User: The target is an SHSP domain-containing protein from unclassified Acidobacteriota.
Target sequence: MYFEFQTEPRQGATWTAVVDVCEREMEIVIFVETPGVDRSDLQLSWNDGVLMISGHKRQEPPDCKMATYLCVERFHGRFHREIAIGIPIDHKRARAELKDGLLRIHLPKLASKPEVSNIPIS
Starting antibody Fv, with heavy (H:) and light (L:) chains each numbered sequentially: VH: EVQLVESGGGLVQPGGSLRLSCAASGFTLSDYRIHWVRQAPGKGLEWVASILTEVGVTSYADSVKGRFTISADTSKNTAYLQMNSLRAEDTAVYYCARSLTAYNKKSGSRLTMAYWGQGTLVTVSS VL: DIQMTQSPSSLSASVGDRVTITCRASQSIIGLFAWYQQKPGKAPKLLIYSNGKLASGVPSRFSGSRSGTDFTLTISSLQPEDFATYYCQQILDSTSYTFGQGTKVEIK

Co-folded model of the target and the binder:
Amino acid sequence: MYFEFQTEPRQGATWTAVVDVCEREMEIVIFVETPGVDRSDLQLSWNDGVLMISGHKRQEPPDCKMATYLCVERFHGRFHREIAIGIPIDHKRARAELKDGLLRIHLPKLASKPEVSNIPIS
Amino acid sequence: EVQLVESGGGLVQPGGSLRLSCAASGFTLSDYRIHWVRQAPGKGLEWVASILTEVGVTSYADSVKGRFTISADTSKNTAYLQMNSLRAEDTAVYYCARSLTAYNKKSGSRLTMAYWGQGTLVTVSS
Amino acid sequence: DIQMTQSPSSLSASVGDRVTITCRASQSIIGLFAWYQQKPGKAPKLLIYSNGKLASGVPSRFSGSRSGTDFTLTISSLQPEDFATYYCQQILDSTSYTFGQGTKVEIK
């Protein structure tokens, strides 16, 4: 079996963040794969129904002077994704957690007051 | 004032290649998301690819991944669509379009297709 | 894959009529919706974005709304210049843009 490997680090291009978008009853939850990304290298913003996710994954330099890459598959550098959420979101209560290389973003829905009423019979 | 002018369409044989251009005027192309959208004769609209040059990100519809490449030349204020391994189903009018607002604005819509060029016809036929 | 289904696929109406076009996604509708007008031989024109905002220069007789799983375009009083094909679009994210198949509006 023959495998072809990329042996040069990727350069210059911004890669697209890998995400899952999950809808729950009271919120939207977005999972972003961010292994090796520091909190200080992440930017999240909300504007007019669009969540912007951007950041930077730093490439670790080789530890020795004579290192040769034999296979390069990991994405490095800048990443970017914009998620469109057209349902009403309470963006002021939005929160995010970064743990174990996974960014979890919670977008609470704007609550509508549940209303239960008796239907009059005439 | 905002203008997008497509060019480079024509007749090409299956398996061939063609490069489309989208010349922008009245705005700085790299500040906005630029889309390519196609329309086969008598059919509806289909998104093809997008680029946000200032950030350096591209995206593609599944139907064209691996065959088409979107790019831009900021010195010429022009976006490009390189189309390789063309198939009969790629026959369409190709439009370029710009988002309503720049990616760094605090209001408006960054993902819409607000300003359109006139389109350029690509015919893939033997 | 998300599909957008418009209904009706075509219609004929008189000047002054109220016209409603409905668009339904094949699954969850949490994205943003837009509406486009296209006249024969011309590029599409943005009418409505972000689920209901009217694009600049678009007459106020056009409106868009979201109700449950449906997105609608309404023309309150059809004018002769409104003869066109109308497309809905859902935007899920910066990598996913899906158009409906179009609705052709013919003026009697």
């Amino acid at each position: 079996m023959y495998f072809e490997f990329q042996t040069e680090p990727r350069q210059g291009a911004t890669w697209t963040a890998v995400v899952d978008v999950c809808e729950r009853e009271m919120e939207i939850v977005i999972f972003v794969e961010t292994p090796g990304v520091d909190r200080s290298d992440l930017q999240l913003s909300w504007n007019d129904g669009v969540l912007m996710i951007s950041g930077h994954k730093r490439q670790e330099p080789p530890d020795c002077k004579m290192a040769t890459y034999l296979c390069v598959e990991r994405f490095h550098g800048r990443f970017h994704r914009e998620i469109a959420i057209g349902i009403p979101i309470d963006h002021k209560r939005a929160r995010a957690e970064l743990k174990d290389g996974l960014l979890r973003i919670h977008l609470p829905k704007l609550a509508s007051k549940p209303e239960v009423s008796n239907i009059p019979i005439s | 004032e905002v203008q997008l002018v497509e060019s480079g369409g024509g007749l090409v044989q299956p398996g061939g290649s063609l490069r489309l251009s989208c010349a922008a005027s009245g705005f700085t192309l790299s500040d906005y998301r630029i889309h390519w959208v196609r329309q086969a004769p008598g059919k509806g609209l289909e998104w093809v690819a997008s680029i946000l040059t200032e950030v350096g990100v591209t995206s593609y519809a599944d139907s064209v991944k691996g065959r088409f490449t979107i790019s831009a030349d900021t010195s010429k204020n022009t976006a490009y669509l390189q189309m390789n391994s063309l198939r009969a189903e790629d026959t369409a009018v190709y439009y370029c379009a710009r988002s309503l607002t720049a990616y760094n604005k605090k209001s408006g819509s960054r993902l819409t297709m607000a300003y359109w060029g006139q389109g350029t016809l690509v015919t893939v036929s033997s | 894959d998300i599909q957008m289904t418009q209904s009706p696929s075509s219609l004929s109406a008189s000047v002054g009529d109220r016209v409603t076009i409905t668009c339904r996604a094949s699954q969850s509708i949490i994205g943003l919706f837009a509406w486009y007008q296209q006249k024969p031989g011309k590029a599409p024109k943005l009418l409505i974005y972000s689920n209901g905002k009217l694009a600049s220069g678009v007459p106020s007789r056009f409106s868009g709304s979201r109700s449950g799983t449906d997105f609608t375009l309404t023309i309150s009083s059809l004018q002769p210049e409104d003869f066109a094909t109308y497309y809905c679009q859902q935007i899920l994210d910066s990598t996913s843009y899906t158009f409906g198949q179009g609705t052709k509006v013919e003026i009697k």
All structures and binding effects here are computed, and none has been tested experimentally.

The first mutant carries H:A102->S and L:I29->S. H:A102 has no steady target contact, and L:I29 only grazes the target's I87. Would you tag it better, worse or a tie?

Expert: Better, by prediction. Neither serine makes a lasting contact, and H:R110 leaves the target's N47, so the contacts don't explain the gain. Both swaps carry forward into the best design so far.

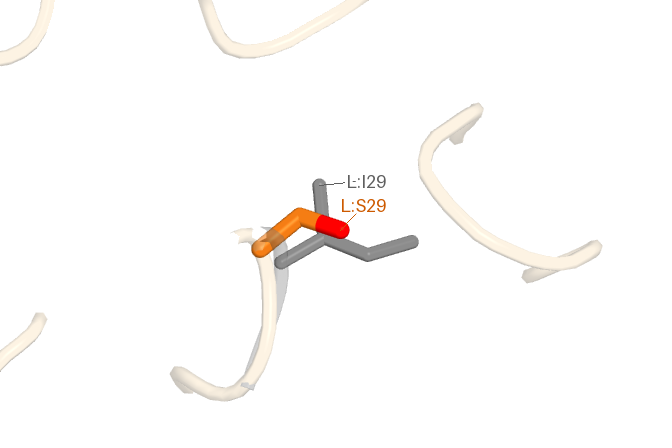
L:I29->S, with no target residue close enough to draw; close-ups show old side chains in gray, new ones in orange and target residues in blue. Throughout, dashed lines are the polar contacts of just the one model drawn; the description keeps to bonds found in a majority of the models.

User: What happens to binding if that design takes H:L52->Q and L:I91->V? The old residues brush the target's E82 and A84, respectively.

Expert: Predicted binding deteriorates sharply, so both swaps are dropped. L:V91 still brushes A84, but H:Q52 has no steady contact. H:V55 also loses its packing on H80, and H:L111 on E82. The original residues may support neighboring loops despite hardly touching the target.

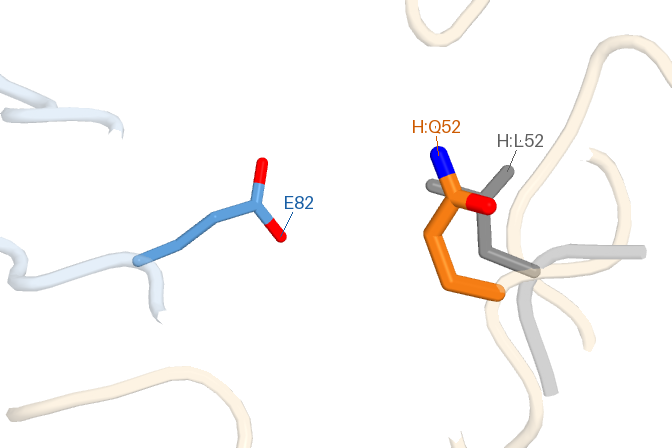
H:L52->Q beside target E82.

User: True or false: H:V55->Q with H:K106->H strengthens binding. H:V55 lies against T14 and H80 and makes a backbone hydrogen bond to T14, while H:K106 makes one to N47.

Expert: False; modeled binding gets weaker, and the pair is discarded. Both bonds survive, and the histidine adds packing on N47 and M52. However, the glutamine loses valine's packing, and H:L111 comes off V50. Those lost nonpolar contacts may outweigh the new ones.

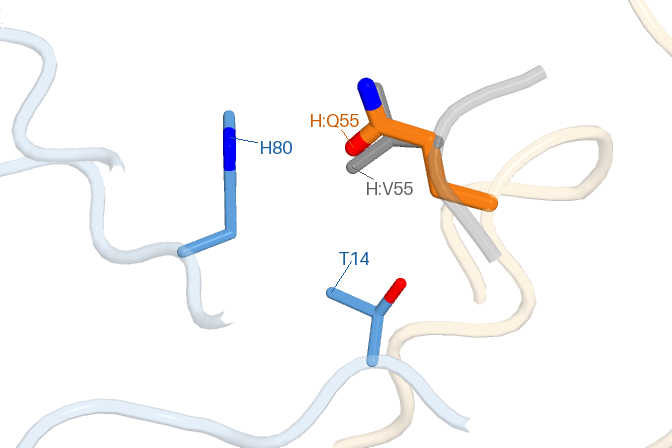
H:V55->Q with target T14 and H80.

User: How would you tag H:G108->R with L:T95->Y? H:G108 makes a backbone hydrogen bond to D48, and L:T95 hydrogen-bonds to R81.

Expert: Much worse in the prediction, so neither stays. The arginine forms a salt bridge with D48, but L:K53 loses its own bridge there. The tyrosine rests against T16 and R81 and hydrogen-bonds to T16 instead of R81. Both larger side chains may displace useful interactions as they make new ones.

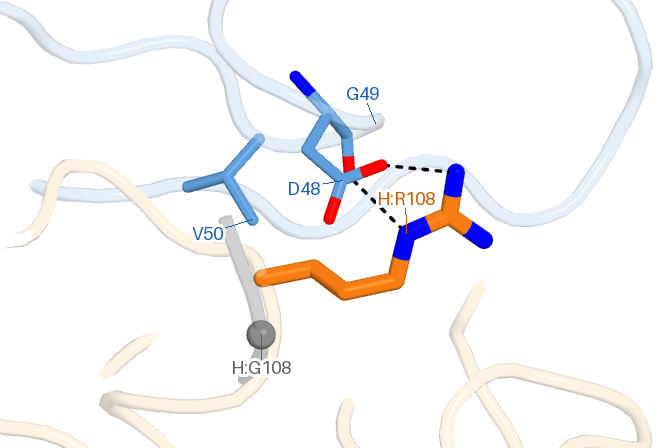
H:G108->R near target D48, G49 and V50, with the old binder overlaid on the new pose.

User: What do H:Y103->F and L:D93->A do to binding? H:Y103 sits against M52 and H80, while L:D93 forms a salt bridge with R81 and contacts I83.

Expert: Binding is expected to fall steeply, and the mutant is set aside. Phenylalanine keeps the tyrosine's contacts and alanine still meets I83, but the salt bridge is gone. Leaving R81 without an acidic partner is the likely cost, though the missing tyrosine hydroxyl could also matter.

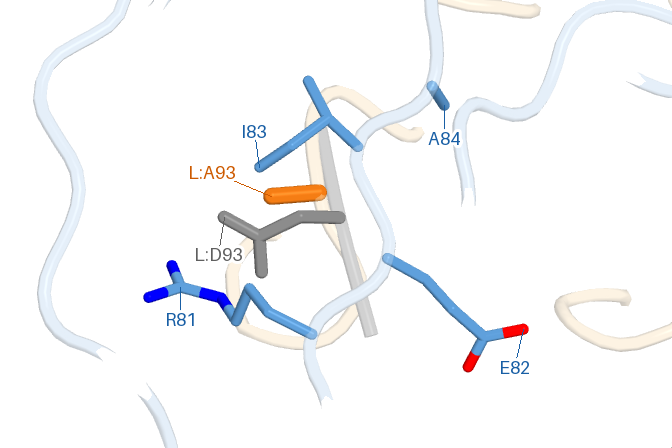
L:D93->A beside target R81 through A84.

User: True or false: H:T53->V with H:G108->S improves binding. H:T53 has no regular contact, and H:G108 has its backbone bond to D48.

Expert: False; predicted binding is essentially unchanged, so the best design so far stands. The valine stays clear of the target. The serine hydrogen-bonds to D48's side chain and backbone, while H:K106 loses its bond to N47. A small polar residue seems to fit here without a net benefit.

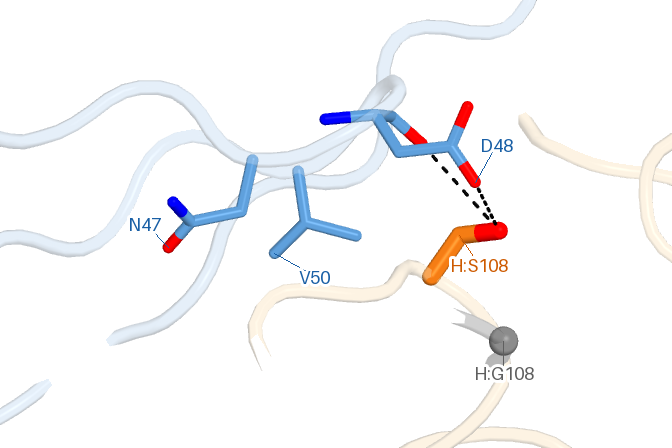
H:G108->S near target N47, D48 and V50, with the old binder overlaid on the new pose.

User: Better, worse or a tie for H:G108->V with H:L111->G? H:G108 bonds to D48, and H:L111 rests on V50 and E82.

Expert: Far worse, as computed, and neither swap is kept. The valine touches V50 but loses the D48 bond, and the new glycine makes no steady contact. Removing leucine probably uncovers a hydrophobic spot and loosens the loop, although either swap could be responsible.

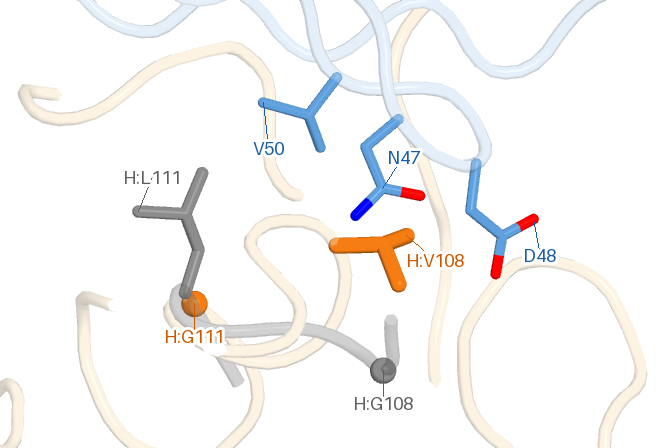
H:G108->V and H:L111->G with target N47, D48 and V50, the old binder overlaid on the new pose.

User: What happens with L:D93->S and L:S94->D? L:D93 pairs with R81 and touches I83, while L:S94 lies against E82 and hydrogen-bonds to its backbone.

Expert: Binding probably improves, according to the model, and this becomes the best design so far. L:S93 keeps the I83 contact, while L:D94 takes over the R81 salt bridge, packs against R81 and retains the E82 bonds. Framework residue L:R66 also gains a bond to the backbone of G86. The acid may be better placed at 94, where one residue grips two neighbors on the target strand.

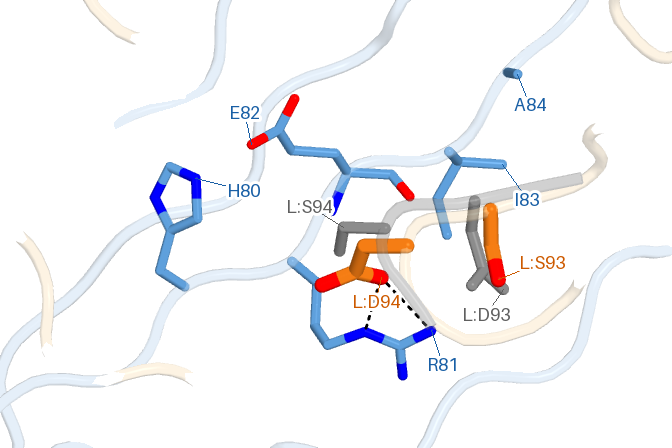
L:D93->S and L:S94->D along target H80 through A84.

User: True or false: adding H:S109->G and L:A55->Q to that design strengthens binding. Neither old residue has a steady hold on the target.

Expert: False; computed binding stays about level, so they are left out. Neither replacement engages the target, and a backbone bond to T14 passes from H:V55 to H:G56. Both positions seem peripheral.

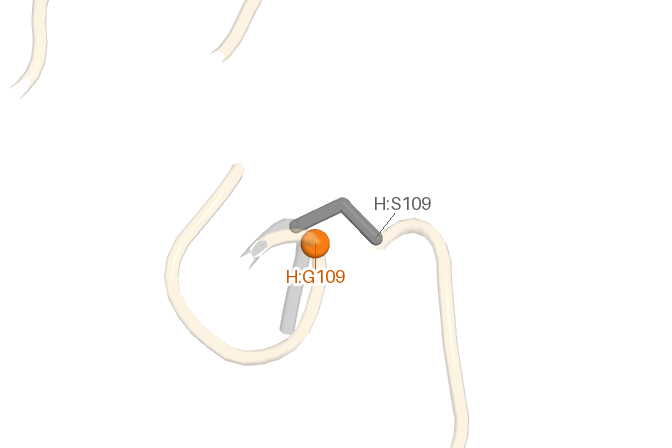
H:S109->G, with no target residue near enough to show.

User: Which tag fits H:L100->P with H:G108->S? H:L100 makes no lasting contact, and H:G108 still bonds to D48 through the backbone.

Expert: A predicted tie, and neither is adopted. Proline makes no steady contact either, while serine again touches and hydrogen-bonds to D48. It seems to trade one bond for another of similar value.

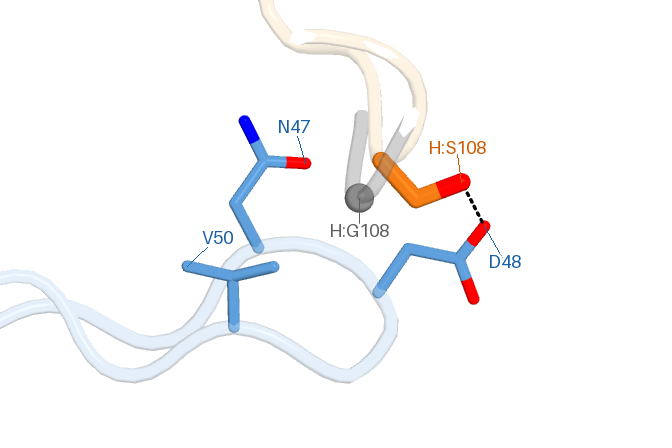
H:G108->S with target N47, D48 and V50.

User: How does binding respond to H:R33->W and L:S93->R? H:R33 forms a salt bridge with E82, and L:S93 touches I83.

Expert: The prediction is weaker binding, so both are dropped. Tryptophan packs against E82 and hydrogen-bonds to it, but cannot match its charge. The new arginine keeps the I83 contact while bringing positive charge close to R81. Both swaps plausibly worsen the electrostatic fit.

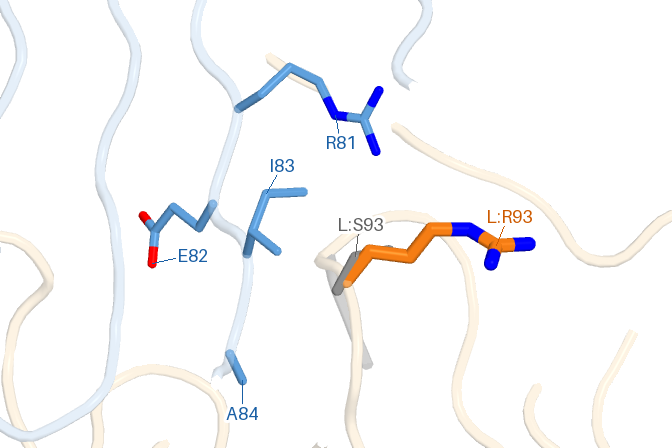
L:S93->R next to target R81 through A84.

User: True or false: H:G56->D with H:S107->D strengthens binding. H:G56 only skims T14, and H:S107 skims N47 and D48.

Expert: False; modeled binding hardly moves, and the pair is not kept. H:D56 takes over the backbone bond to T14 from H:V55. H:D107 sits near the like-charged D48 without an evident penalty, perhaps because water screens charges at this edge.

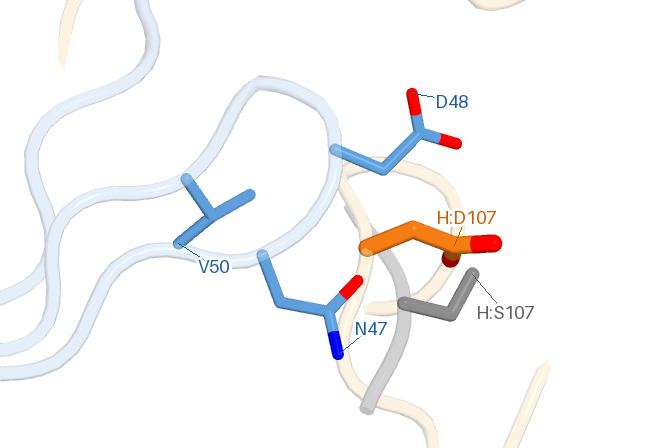
H:S107->D near target N47, D48 and V50.

User: How would you tag L:N51->H with L:S93->N? L:N51 touches G86 and hydrogen-bonds to its backbone, and L:S93 meets I83.

Expert: A tie in the predictions, leaving the best design so far unchanged. Both replacements preserve those contacts, so these sites appear to accept other polar side chains. L:G31 loses its backbone bond to G86 and L:I30 its packing on E23, with no apparent net cost.

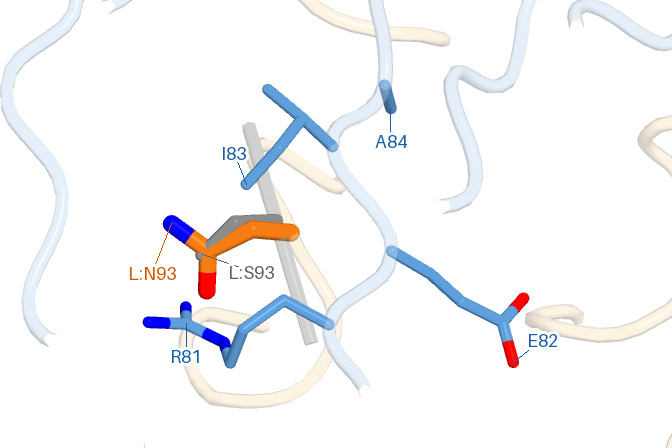
L:S93->N beside target R81 through A84.

User: What happens with H:K106->T and L:G31->N? H:K106 now lies against N47, and L:G31 pairs backbone to backbone with G86.

Expert: Binding is predicted to deteriorate, so neither swap stays. Threonine barely reaches N47, and asparagine bonds to the backbone of A84 instead of G86. The previous mutant lost both old contacts and still tied, so those losses alone don't explain this. A side chain at L:31 may crowd or strain the loop.

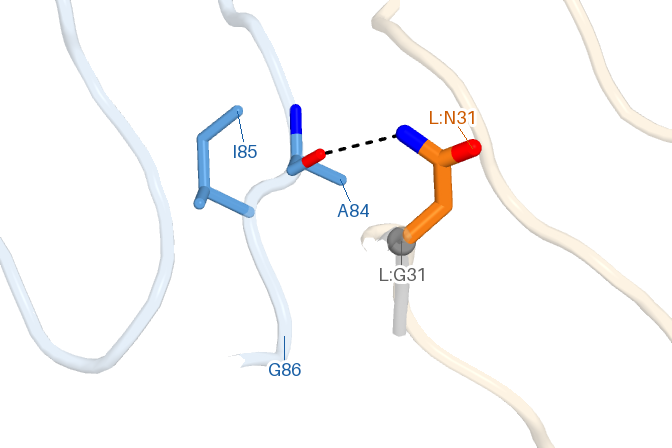
L:G31->N with target A84, I85 and G86.

User: Which design comes out best overall, and what does this target want?

Expert: The best carries H:A102->S, L:I29->S, L:D93->S and L:S94->D, and is predicted to bind far better than the start, with a confidently modeled interface.
Final sequence: VH: EVQLVESGGGLVQPGGSLRLSCAASGFTLSDYRIHWVRQAPGKGLEWVASILTEVGVTSYADSVKGRFTISADTSKNTAYLQMNSLRAEDTAVYYCARSLTSYNKKSGSRLTMAYWGQGTLVTVSS VL: DIQMTQSPSSLSASVGDRVTITCRASQSSIGLFAWYQQKPGKAPKLLIYSNGKLASGVPSRFSGSRSGTDFTLTISSLQPEDFATYYCQQILSDTSYTFGQGTKVEIK

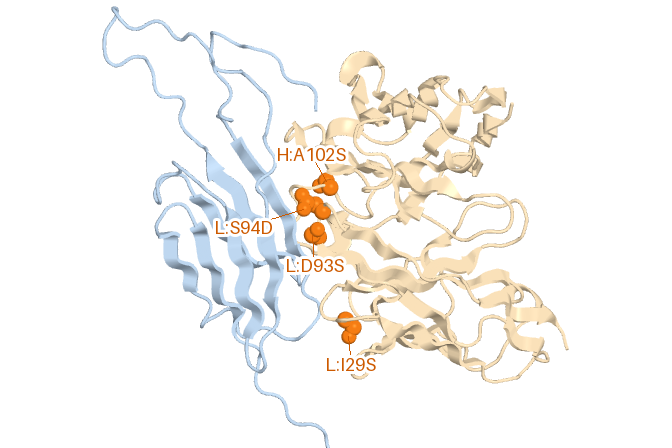
The final complex, with the target in pale blue, the binder in pale orange and side chains that differ from the start as orange spheres.

The predictions favor a light chain that follows the target from R81 to I87, with backbone bonds from L:D94 to E82, L:L92 to A84, and L:I30 and L:G31 to G86. Hydrophobic residues complete the fit: L:I30 on I28 and I87, L:L32 on A84, H:L111 on V50 and H:V55 on H80.

They also favor complementary charges: an acid for R81, preferably at L:94, arginine at H:33 for E82, and lysine at L:53 for D48. L:93 then suits a neutral polar residue, and H:108 suits glycine or serine.

Because the swaps come in pairs, individual blame is uncertain. Still, the predictions argue against leaving R81 without an acid, placing positive charge beside it, stripping H:L111 or H:V55 of their packing, changing the H:L52 and L:I91 pair, or adding bulk at H:108, L:31 or L:95.